# Editing an antibody Fv against (R)-mandelonitrile lyase

The target was (R)-mandelonitrile lyase from Granulicella tundricola.

Target sequence, whose residues carry no prefix: MEIKRVGSQASGKGPADWFTGTVRIDPLFQAPDPALVAGASVTFEPGARTAWHTHPLGQTLIVTAGCGWAQREGGAVEEIHPGDVVWFSPGEKHWHGAAPTTAMTHLAIQERLDGKAVDWMEHVTDEQYRR

Starting Fv, with heavy (H:) and light (L:) chains each numbered sequentially: VH: QVQLVQSGAEVKKPGASVKVSCKAFGYTFTSKFIHWVRQAPGQGLEWVGWIFPGSGETNYAQKFQGRVTMTRDTSISTAYMELSRLRSDDTAVYYCARDTQDYDDLDIWGQGTMVTVSS VL: DIQMTQSPSSVSASVGDRVTIACRASESLILFFNWYQQRPGKAPQLLIYAADKLGSGVPSRFSGSGSGTDFTLTINSLQPEDFATYYCQQFQSSPRTFGGGTKLEIK

Predicted starting complex, target first:
Amino acid sequence: MEIKRVGSQASGKGPADWFTGTVRIDPLFQAPDPALVAGASVTFEPGARTAWHTHPLGQTLIVTAGCGWAQREGGAVEEIHPGDVVWFSPGEKHWHGAAPTTAMTHLAIQERLDGKAVDWMEHVTDEQYRR
Amino acid sequence: QVQLVQSGAEVKKPGASVKVSCKAFGYTFTSKFIHWVRQAPGQGLEWVGWIFPGSGETNYAQKFQGRVTMTRDTSISTAYMELSRLRSDDTAVYYCARDTQDYDDLDIWGQGTMVTVSS
Amino acid sequence: DIQMTQSPSSVSASVGDRVTIACRASESLILFFNWYQQRPGKAPQLLIYAADKLGSGVPSRFSGSGSGTDFTLTINSLQPEDFATYYCQQFQSSPRTFGGGTKLEIK
Repeated sequence: MEIKRVGSQASGKGPADWFTGTVRIDPLFQAPDPALVAGASVTFEPGARTAWHTHPLGQTLIVTAGCGWAQREGGAVEEIHPGDVVWFSPGEKHWHGAAPTTAMTHLAIQERLDGKAVDWMEHVTDEQYRR
Repeated sequence: QVQLVQSGAEVKKPGASVKVSCKAFGYTFTSKFIHWVRQAPGQGLEWVGWIFPGSGETNYAQKFQGRVTMTRDTSISTAYMELSRLRSDDTAVYYCARDTQDYDDLDIWGQGTMVTVSS
Repeated sequence: DIQMTQSPSSVSASVGDRVTIACRASESLILFFNWYQQRPGKAPQLLIYAADKLGSGVPSRFSGSGSGTDFTLTINSLQPEDFATYYCQQFQSSPRTFGGGTKLEIK
């Protein structure tokens, strides 16, 4: 049994290559081999969001605070709130982030397939972001 | 196998432009970022920028804003870096490199293109 | 910009030695940290990603460790092909920055 105490792992700024706006990443866990699952808490300032991306084995988001926006390619922008669980299927191109005026925090959980957990793509433009 | 093959060495005068090509083999060109990194003789590595071939989106280091243009031709799986208004301190080997897009690690590098800027 | 400071700038060692190379970041980093190896006259090659994970095909004699601002590359039982220059690199903030390099030379 391993307990990772809150505050024992450093926070980091989300890289501009993967995000628009100000994002904080708080690592939570990275399972040791042979398990392949990892998780982080991600906080978005208002208007901040991920680039478009896919996960080879999908991604689970659990919204914990604020008001978020999420969209799959070809779908509508959906509003997400604390307590919501969002599932993105393997290979589904999507983005997620905060609403324009309200910050958002979610847990993100995904698995590696052949050493790879994510394929980051282009940034979400302001035009795409607007509802 | 997976590889990046770059165009040959260039000799330029100050004020000219150079365009270096980087052809991708063995993977889906549009699915991975291509970075450009340069190395002046006897010096370390310096990041110039990246292009995402799937969308054409680019990002340049501030130092190169206004002088560098990165493009691609998806029909021939080729990325390009053009650097204008060349100066003698632009003399360097220019590498293209593929991004794995998970940990932003550059796993496959081209062989490098020497660009020499001299009067 | 995040500055990456490597030490030593060069080191002389013999085949079979254990070598340690340090890299200090000017700001705290989380997992957005890689090591590259560059042999003379060749392009760089990925060695370690995410601070401590081996790149594809990289021998187990290489290991990475560290967190926050202090990172270490260790080579156990040095081999002839390991004589090269090693670069650390961060991508937590734009622009990406590399350390100044550590040249590993044969004694």

Every structure and binding outcome here was computed, and none was measured.

## 1. L:Q92L

The first mutant, L:Q92L, ranked level with the starting design, which remained the template, our running best. In CDR-L3, glutamine had only grazed the target loop from Gly12 to Pro15. Leucine settled against Lys13 and Pro15 and made a backbone hydrogen bond with Ala16. But L:Ile30 left Ile25 and Pro27, so gains and losses may have cancelled.

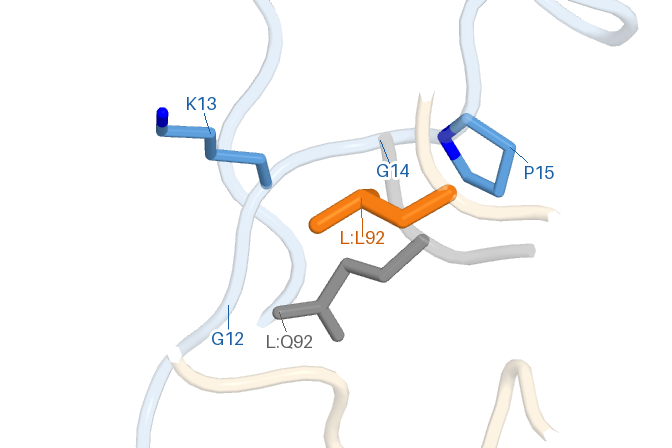
L:Q92L beside Gly12 to Pro15, with the old side chain gray, the new one orange and target residues blue. The close-ups each come from a single predicted structure, whose polar contacts are dashed; the description keeps to bonds found in a majority of the models.

## 2. H:W50H

H:W50H made no real difference to the ranking and was set aside. The CDR-H2 tryptophan had hydrogen-bonded to Asp17 and rested against both it and His123, while the smaller histidine hardly reached Asp17. New interactions between CDR-H3 and Arg112, including a salt bridge from H:Asp102, may have compensated.

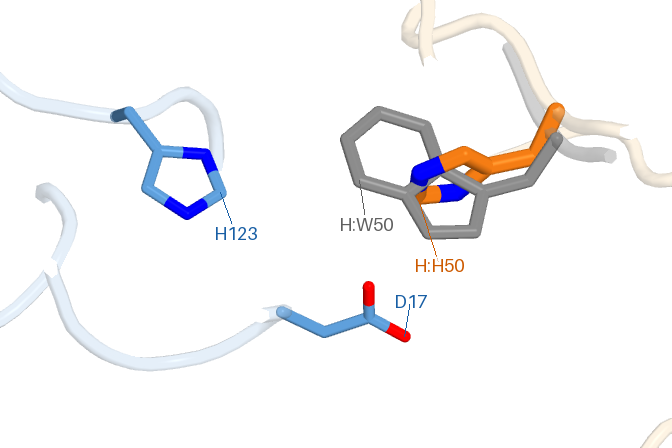
H:W50H with the target's Asp17 and His123.

## 3. L:F32V

L:F32V was a poorer predicted binder than the template. This CDR-L1 phenylalanine had spanned Pro15, Trp18 and Ile25, a nonpolar patch on the target, and valine reached only Trp18. Both side chains are hydrophobic, so what was missing was probably the reach and flat face of the ring.

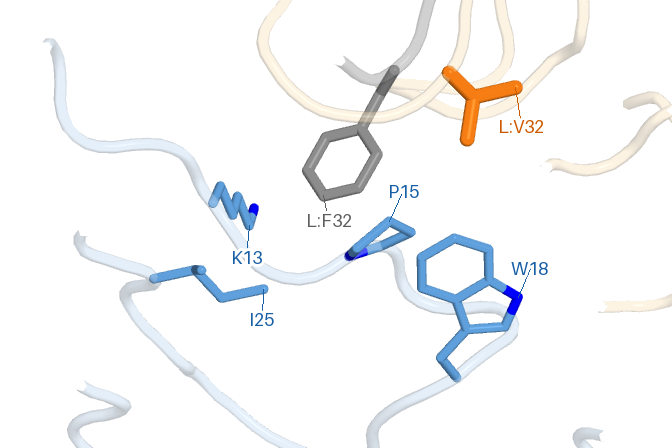
L:F32V with the target's Pro15, Trp18 and Ile25.

## 4. L:F91V/L:Q92N

The pair L:F91V/L:Q92N brought a large predicted loss. In the template, L:Phe91 of CDR-L3 lay against Pro15 and Trp18, while L:Gln92 skimmed the same loop. The mutant could not be placed reliably on the target, leaving no new contacts to read. Losing the ring was a plausible cause, but the asparagine could have contributed.

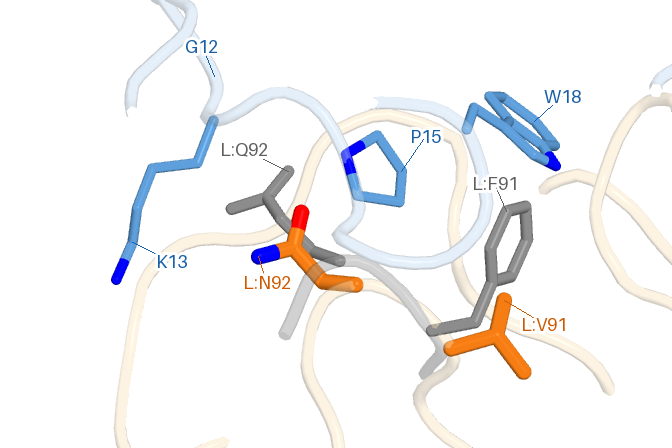
L:F91V/L:Q92N near the target's Gly12, Lys13, Pro15 and Trp18.

## 5. L:L31Y/L:S93D

L:L31Y/L:S93D ranked better and became the template. In CDR-L1, a leucine that had merely brushed Gln30 gave way to a tyrosine lying against Pro27, and aromatic rings generally pair well with proline. In CDR-L3, aspartate turned serine's faint contact with Lys13 into a salt bridge. Both edits made chemical sense, but they arrived together, so neither could claim the gain.

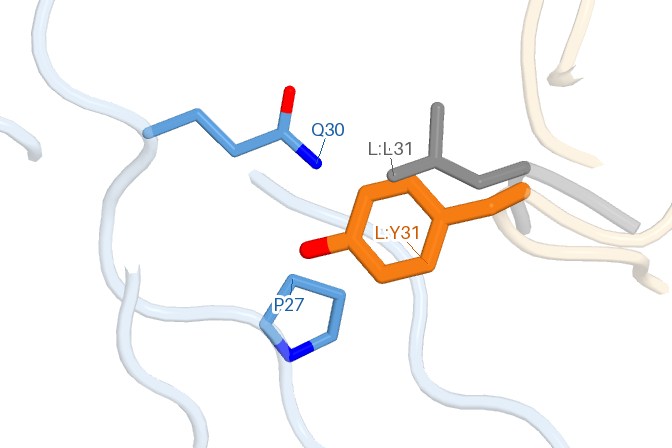
L:L31Y with the target's Pro27 and Gln30.

## 6. H:N59K/L:F32I

Against the new template, H:N59K/L:F32I ranked far worse. The CDR-H2 lysine stayed on the fringe of Asp17, much as asparagine had. L:Ile32 kept Trp18 but lost Pro15 and Ile25, and L:Phe91 came off Trp18. The resemblance to the earlier valine suggested that a branched aliphatic side chain could not replace this ring, although the lysine may have added to the cost.

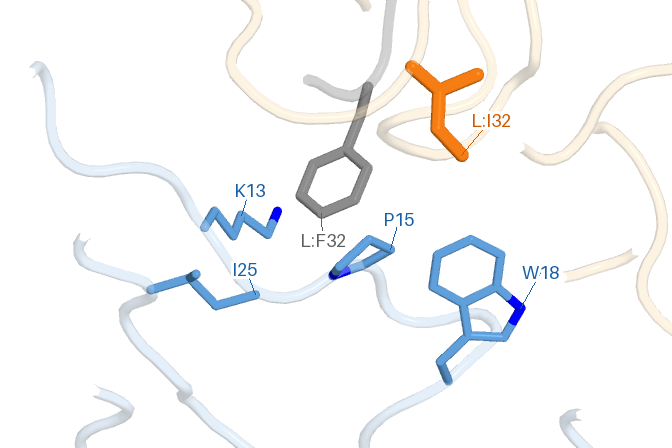
L:F32I beside the target's Pro15, Trp18 and Ile25.

## 7. H:Q101A/H:D102Y

H:Q101A/H:D102Y, in CDR-H3, was expected to be a weaker binder. The glutamine had hydrogen-bonded to the backbone of Trp120, and the aspartate to that of Ala117. Their replacements offered only packing, alanine against Lys116 and tyrosine against Val118 and Trp120. Meanwhile L:Phe32 and L:Phe91 both lost Trp18, so the cost may have come partly from the light chain's contacts.

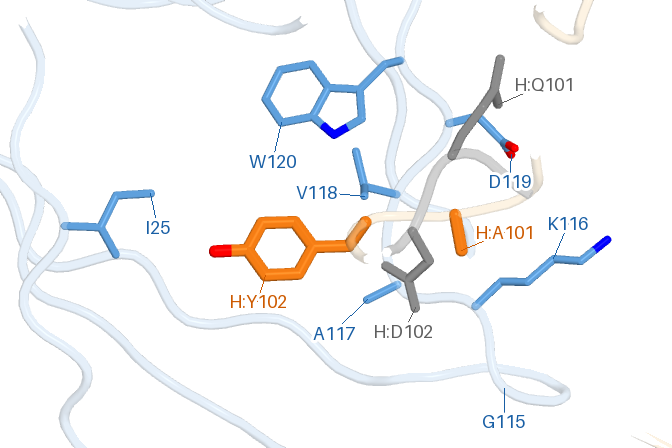
H:Q101A/H:D102Y along the target segment from Gly115 to Trp120.

## 8. L:K53L

With L:K53L the ranking held steady, and the template stayed. The CDR-L2 lysine had donated a hydrogen bond to Gln30, whereas leucine found no lasting partner. That bond apparently counted for little, as is common when water can satisfy the same groups.

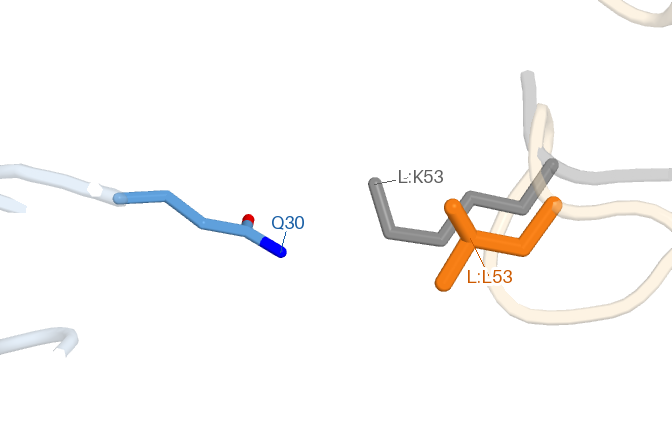
L:K53L with the target's Gln30.

## 9. H:T100S/L:K53L

H:T100S/L:K53L gave neither a predicted gain nor a loss, and was not kept. In CDR-H3, threonine and serine alike made only glancing contact with Lys116, so the threonine's methyl group seemed dispensable. The light-chain leucine again gave up the hydrogen bond to Gln30 without an evident penalty.

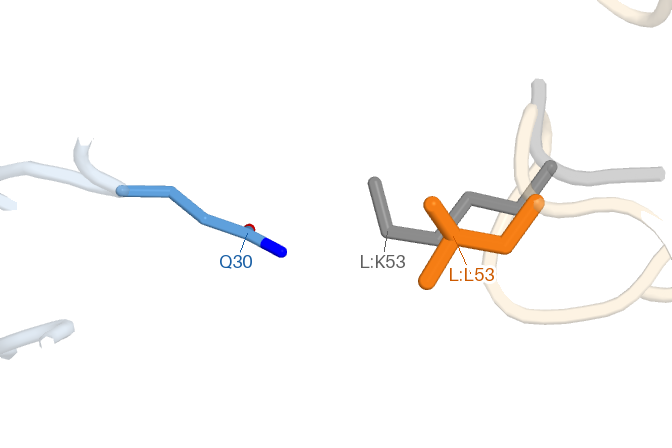
The L:K53L edit of this pair, beside the target's Gln30.

## 10. H:K32D

The charge reversal H:K32D ranked about the same as the template and was dropped. The CDR-H1 lysine had sat near the positive Lys116, and aspartate instead sat near the negative Asp119. Because the target presented both charges here, the edit probably traded one repulsion for another.

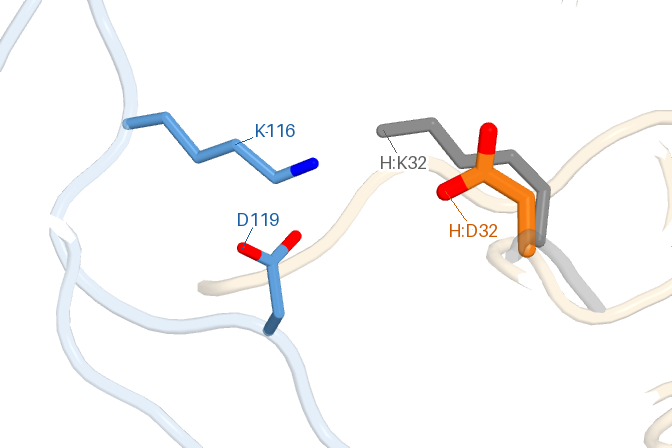
H:K32D with the target's Lys116 and Asp119.

## 11. H:Y103F/L:F91L

H:Y103F/L:F91L came out as a predicted loss. In CDR-H3, tyrosine had lightly touched Trp18 and Gln30, while phenylalanine leaned on Arg112. L:Leu91 lost the old ring's contact with Trp18 and scarcely met Pro15. Both mutants that replaced L:Phe91 had now fared worse, which suggested a preference for the aromatic ring, though neither isolated it.

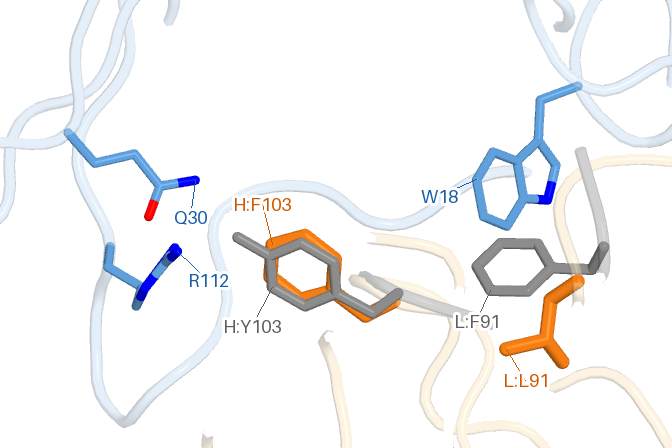
H:Y103F/L:F91L with the target's Trp18, Gln30 and Arg112.

## 12. L:E27L/L:Q92W

L:E27L/L:Q92W was a much poorer predicted binder. Leucine removed a CDR-L1 negative charge from the edge of Lys13 and made no stable contact itself. Tryptophan covered Gly12 and Lys13, as glutamine already did, while L:Ile30 lost Ala10 and Ser11. The bulky ring may have crowded this loop, or the missing charge may have mattered.

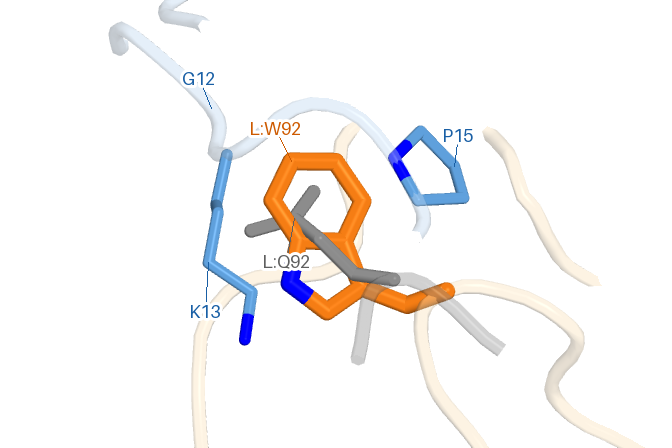
L:Q92W with the target's Gly12, Lys13 and Pro15.

## 13. L:Q92L

Tried on the current template, L:Q92L again left the ranking essentially unchanged and was not adopted. Leucine exchanged glutamine's contact with Gly12 for Pro15, kept Lys13 and formed the backbone hydrogen bond with Ala16. As before, L:Ile30 gave up some packing, this time with Ser11 and Ile25, perhaps offsetting the benefit.

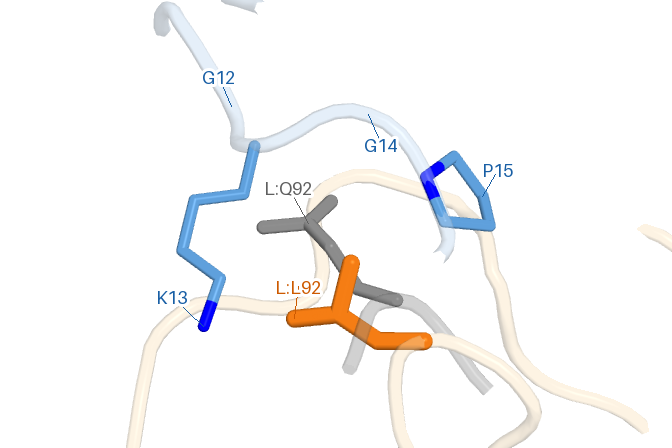
L:Q92L along the target loop from Gly12 to Pro15.

## 14. H:K32Y/L:Q92H

A large predicted loss followed H:K32Y/L:Q92H. Tyrosine removed the positive charge near Lys116 but did not engage the target. Histidine kept glutamine's contacts with Gly12 and Lys13 and added a hydrogen bond to the Lys13 backbone. These local changes did not explain the result, although elsewhere L:Ile30 slipped off Ala10 and Pro27.

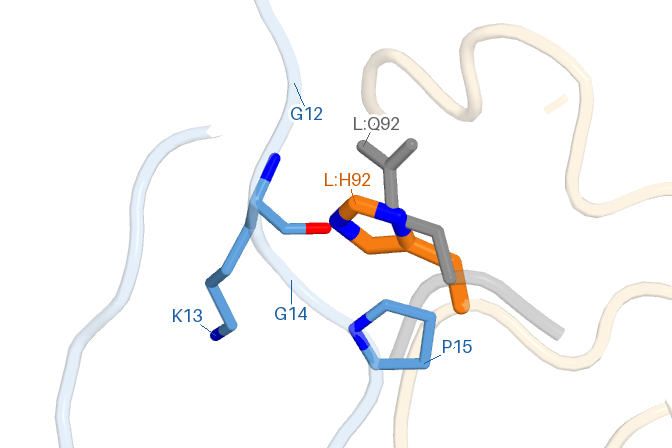
L:Q92H with the target's Gly12, Lys13, Gly14 and Pro15.

## 15. H:Q101H/L:D93W

H:Q101H/L:D93W ranked on a par with the template and did not replace it. Histidine met Gly115 and its backbone, where glutamine had met Asp119 and Trp120. Tryptophan replaced the salt bridge to Lys13 with packing against that residue. Unless the edits offset each other, neither the glutamine nor the salt bridge was indispensable.

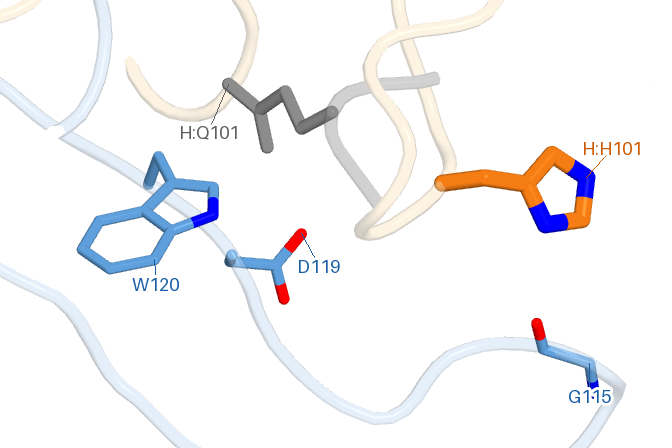
H:Q101H with the target's Gly115, Asp119 and Trp120.

## 16. H:W50N/L:Q92Y

H:W50N/L:Q92Y was expected to be a far weaker binder. Asparagine lost the tryptophan's hold on Asp17 and His123. L:Tyr92 behaved like the earlier histidine there, keeping Gly12 and Lys13 and bonding to the Lys13 backbone. Since H:W50H had been tolerated, and every mutant with a ring in place of L:Gln92 had fallen sharply, the tyrosine was a suspect, though never tested alone.

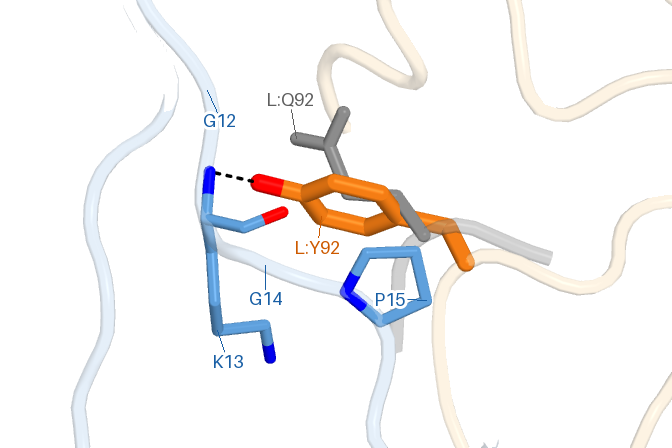
L:Q92Y beside the target loop from Gly12 to Pro15.

## 17. H:E57Y

The single edit H:E57Y ranked far worse. This CDR-H2 glutamate had lain against Glu122 and His123, hydrogen-bonding to both the side chain and the backbone of His123. Tyrosine retained only the packing with His123. The likely lesson was that this site suited a carboxylate, whose oxygens can accept hydrogen bonds in a geometry that a phenol cannot copy.

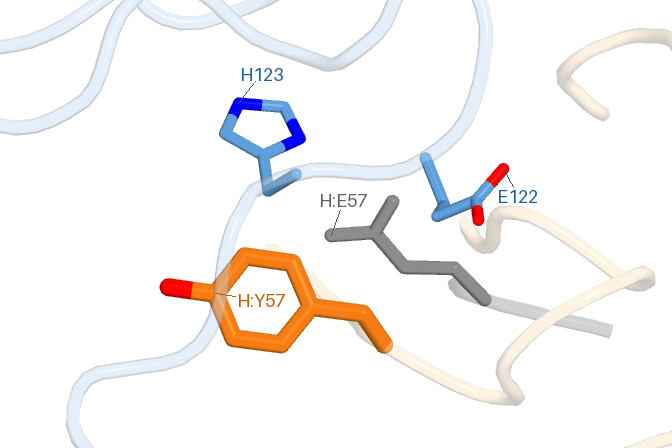
H:E57Y with the target's Glu122 and His123.

## 18. H:K32H/L:Q92V

H:K32H/L:Q92V produced a slight predicted gain and became the template. Histidine, usually uncharged, only brushed Lys116 and presumably eased the repulsion felt by lysine. Valine let go of Gly12, kept Lys13 and made the backbone hydrogen bond with Ala16, while L:Ser28 gained one to the Ser11 backbone. Leucine had formed the same Ala16 bond without benefit, so that bond alone was an unlikely explanation, and the credit stayed with the pair.

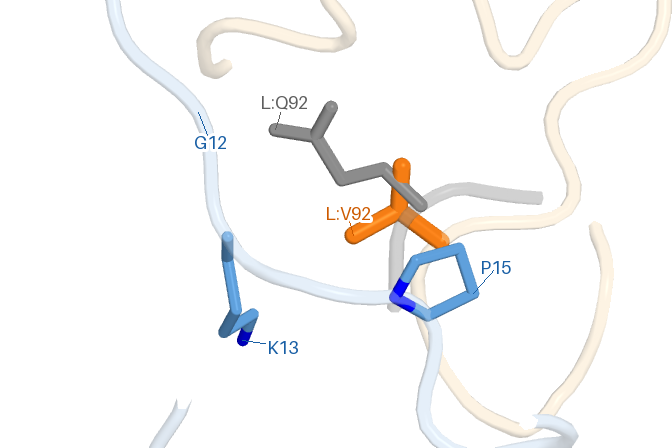
L:Q92V with the target's Gly12, Lys13 and Pro15.

## 19. H:Q101G

H:Q101G ranked slightly better and was carried forward. Glycine gave up glutamine's contact with Asp119 but preserved the main-chain hydrogen bond with Trp120, which needs no side chain. No new contact accounted for the gain. Glycine's conformational freedom may have let CDR-H3 hold that bond with less strain.

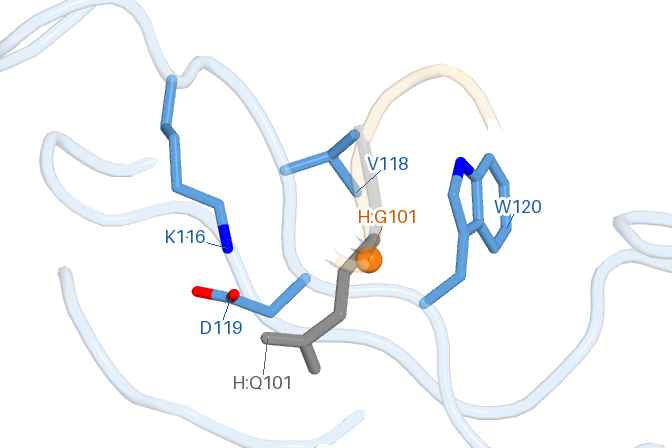
H:Q101G with the target's Lys116, Val118, Asp119 and Trp120.

## The final design and what the predictions favored

That last mutant was the best overall. It carried H:K32H/H:Q101G/L:L31Y/L:Q92V/L:S93D, ranked far better than the start and had a confidently predicted interface.

Final sequence: VH: QVQLVQSGAEVKKPGASVKVSCKAFGYTFTSHFIHWVRQAPGQGLEWVGWIFPGSGETNYAQKFQGRVTMTRDTSISTAYMELSRLRSDDTAVYYCARDTGDYDDLDIWGQGTMVTVSS VL: DIQMTQSPSSVSASVGDRVTIACRASESLIYFFNWYQQRPGKAPQLLIYAADKLGSGVPSRFSGSGSGTDFTLTINSLQPEDFATYYCQQFVDSPRTFGGGTKLEIK

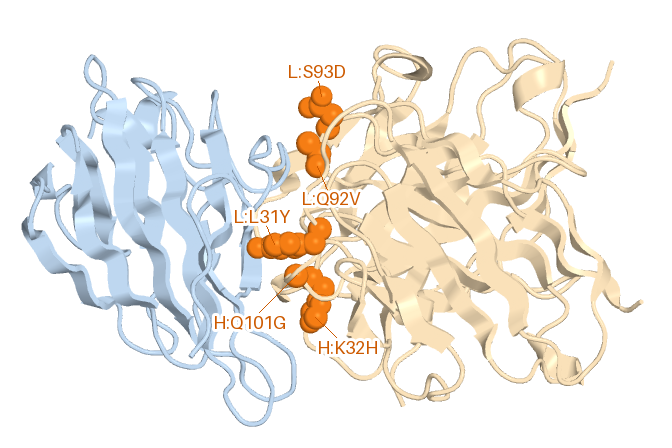
The whole final complex, with the target pale blue, the binder pale orange and side chains that differ from the start as orange spheres.

So what did this target want from a binder? On the light chain, the predictions favored aromatic rings over Pro15 and Trp18, supplied by L:Phe32 and, on less direct evidence, L:Phe91. L:Ile30 extended that nonpolar surface to Ile25 and Pro27. The clearest gain came from jointly adding L:Tyr31 against Pro27 and L:Asp93 opposite Lys13.

On the heavy chain, they most clearly favored the carboxylate of H:Glu57 at His123. H:Phe33 and H:Phe52 covered Met121, and L:Arg96 paired with Asp17, though these were never edited. CDR-H3 held the target's backbone at Lys116, Ala117 and Trp120, and H:Gly101 was enough for its part in that. A largely neutral H:His32 near Lys116, together with a compact L:Val92 at Lys13, helped slightly.

The predictions argued against replacing L:Phe32 or L:Phe91 with aliphatic side chains, trading the hydrogen bonds of H:Glu57 for a ring and, judging only from paired edits, placing an aromatic residue at L:92. Simply reversing the charge at H:32, where the target offered both signs, brought no predicted benefit.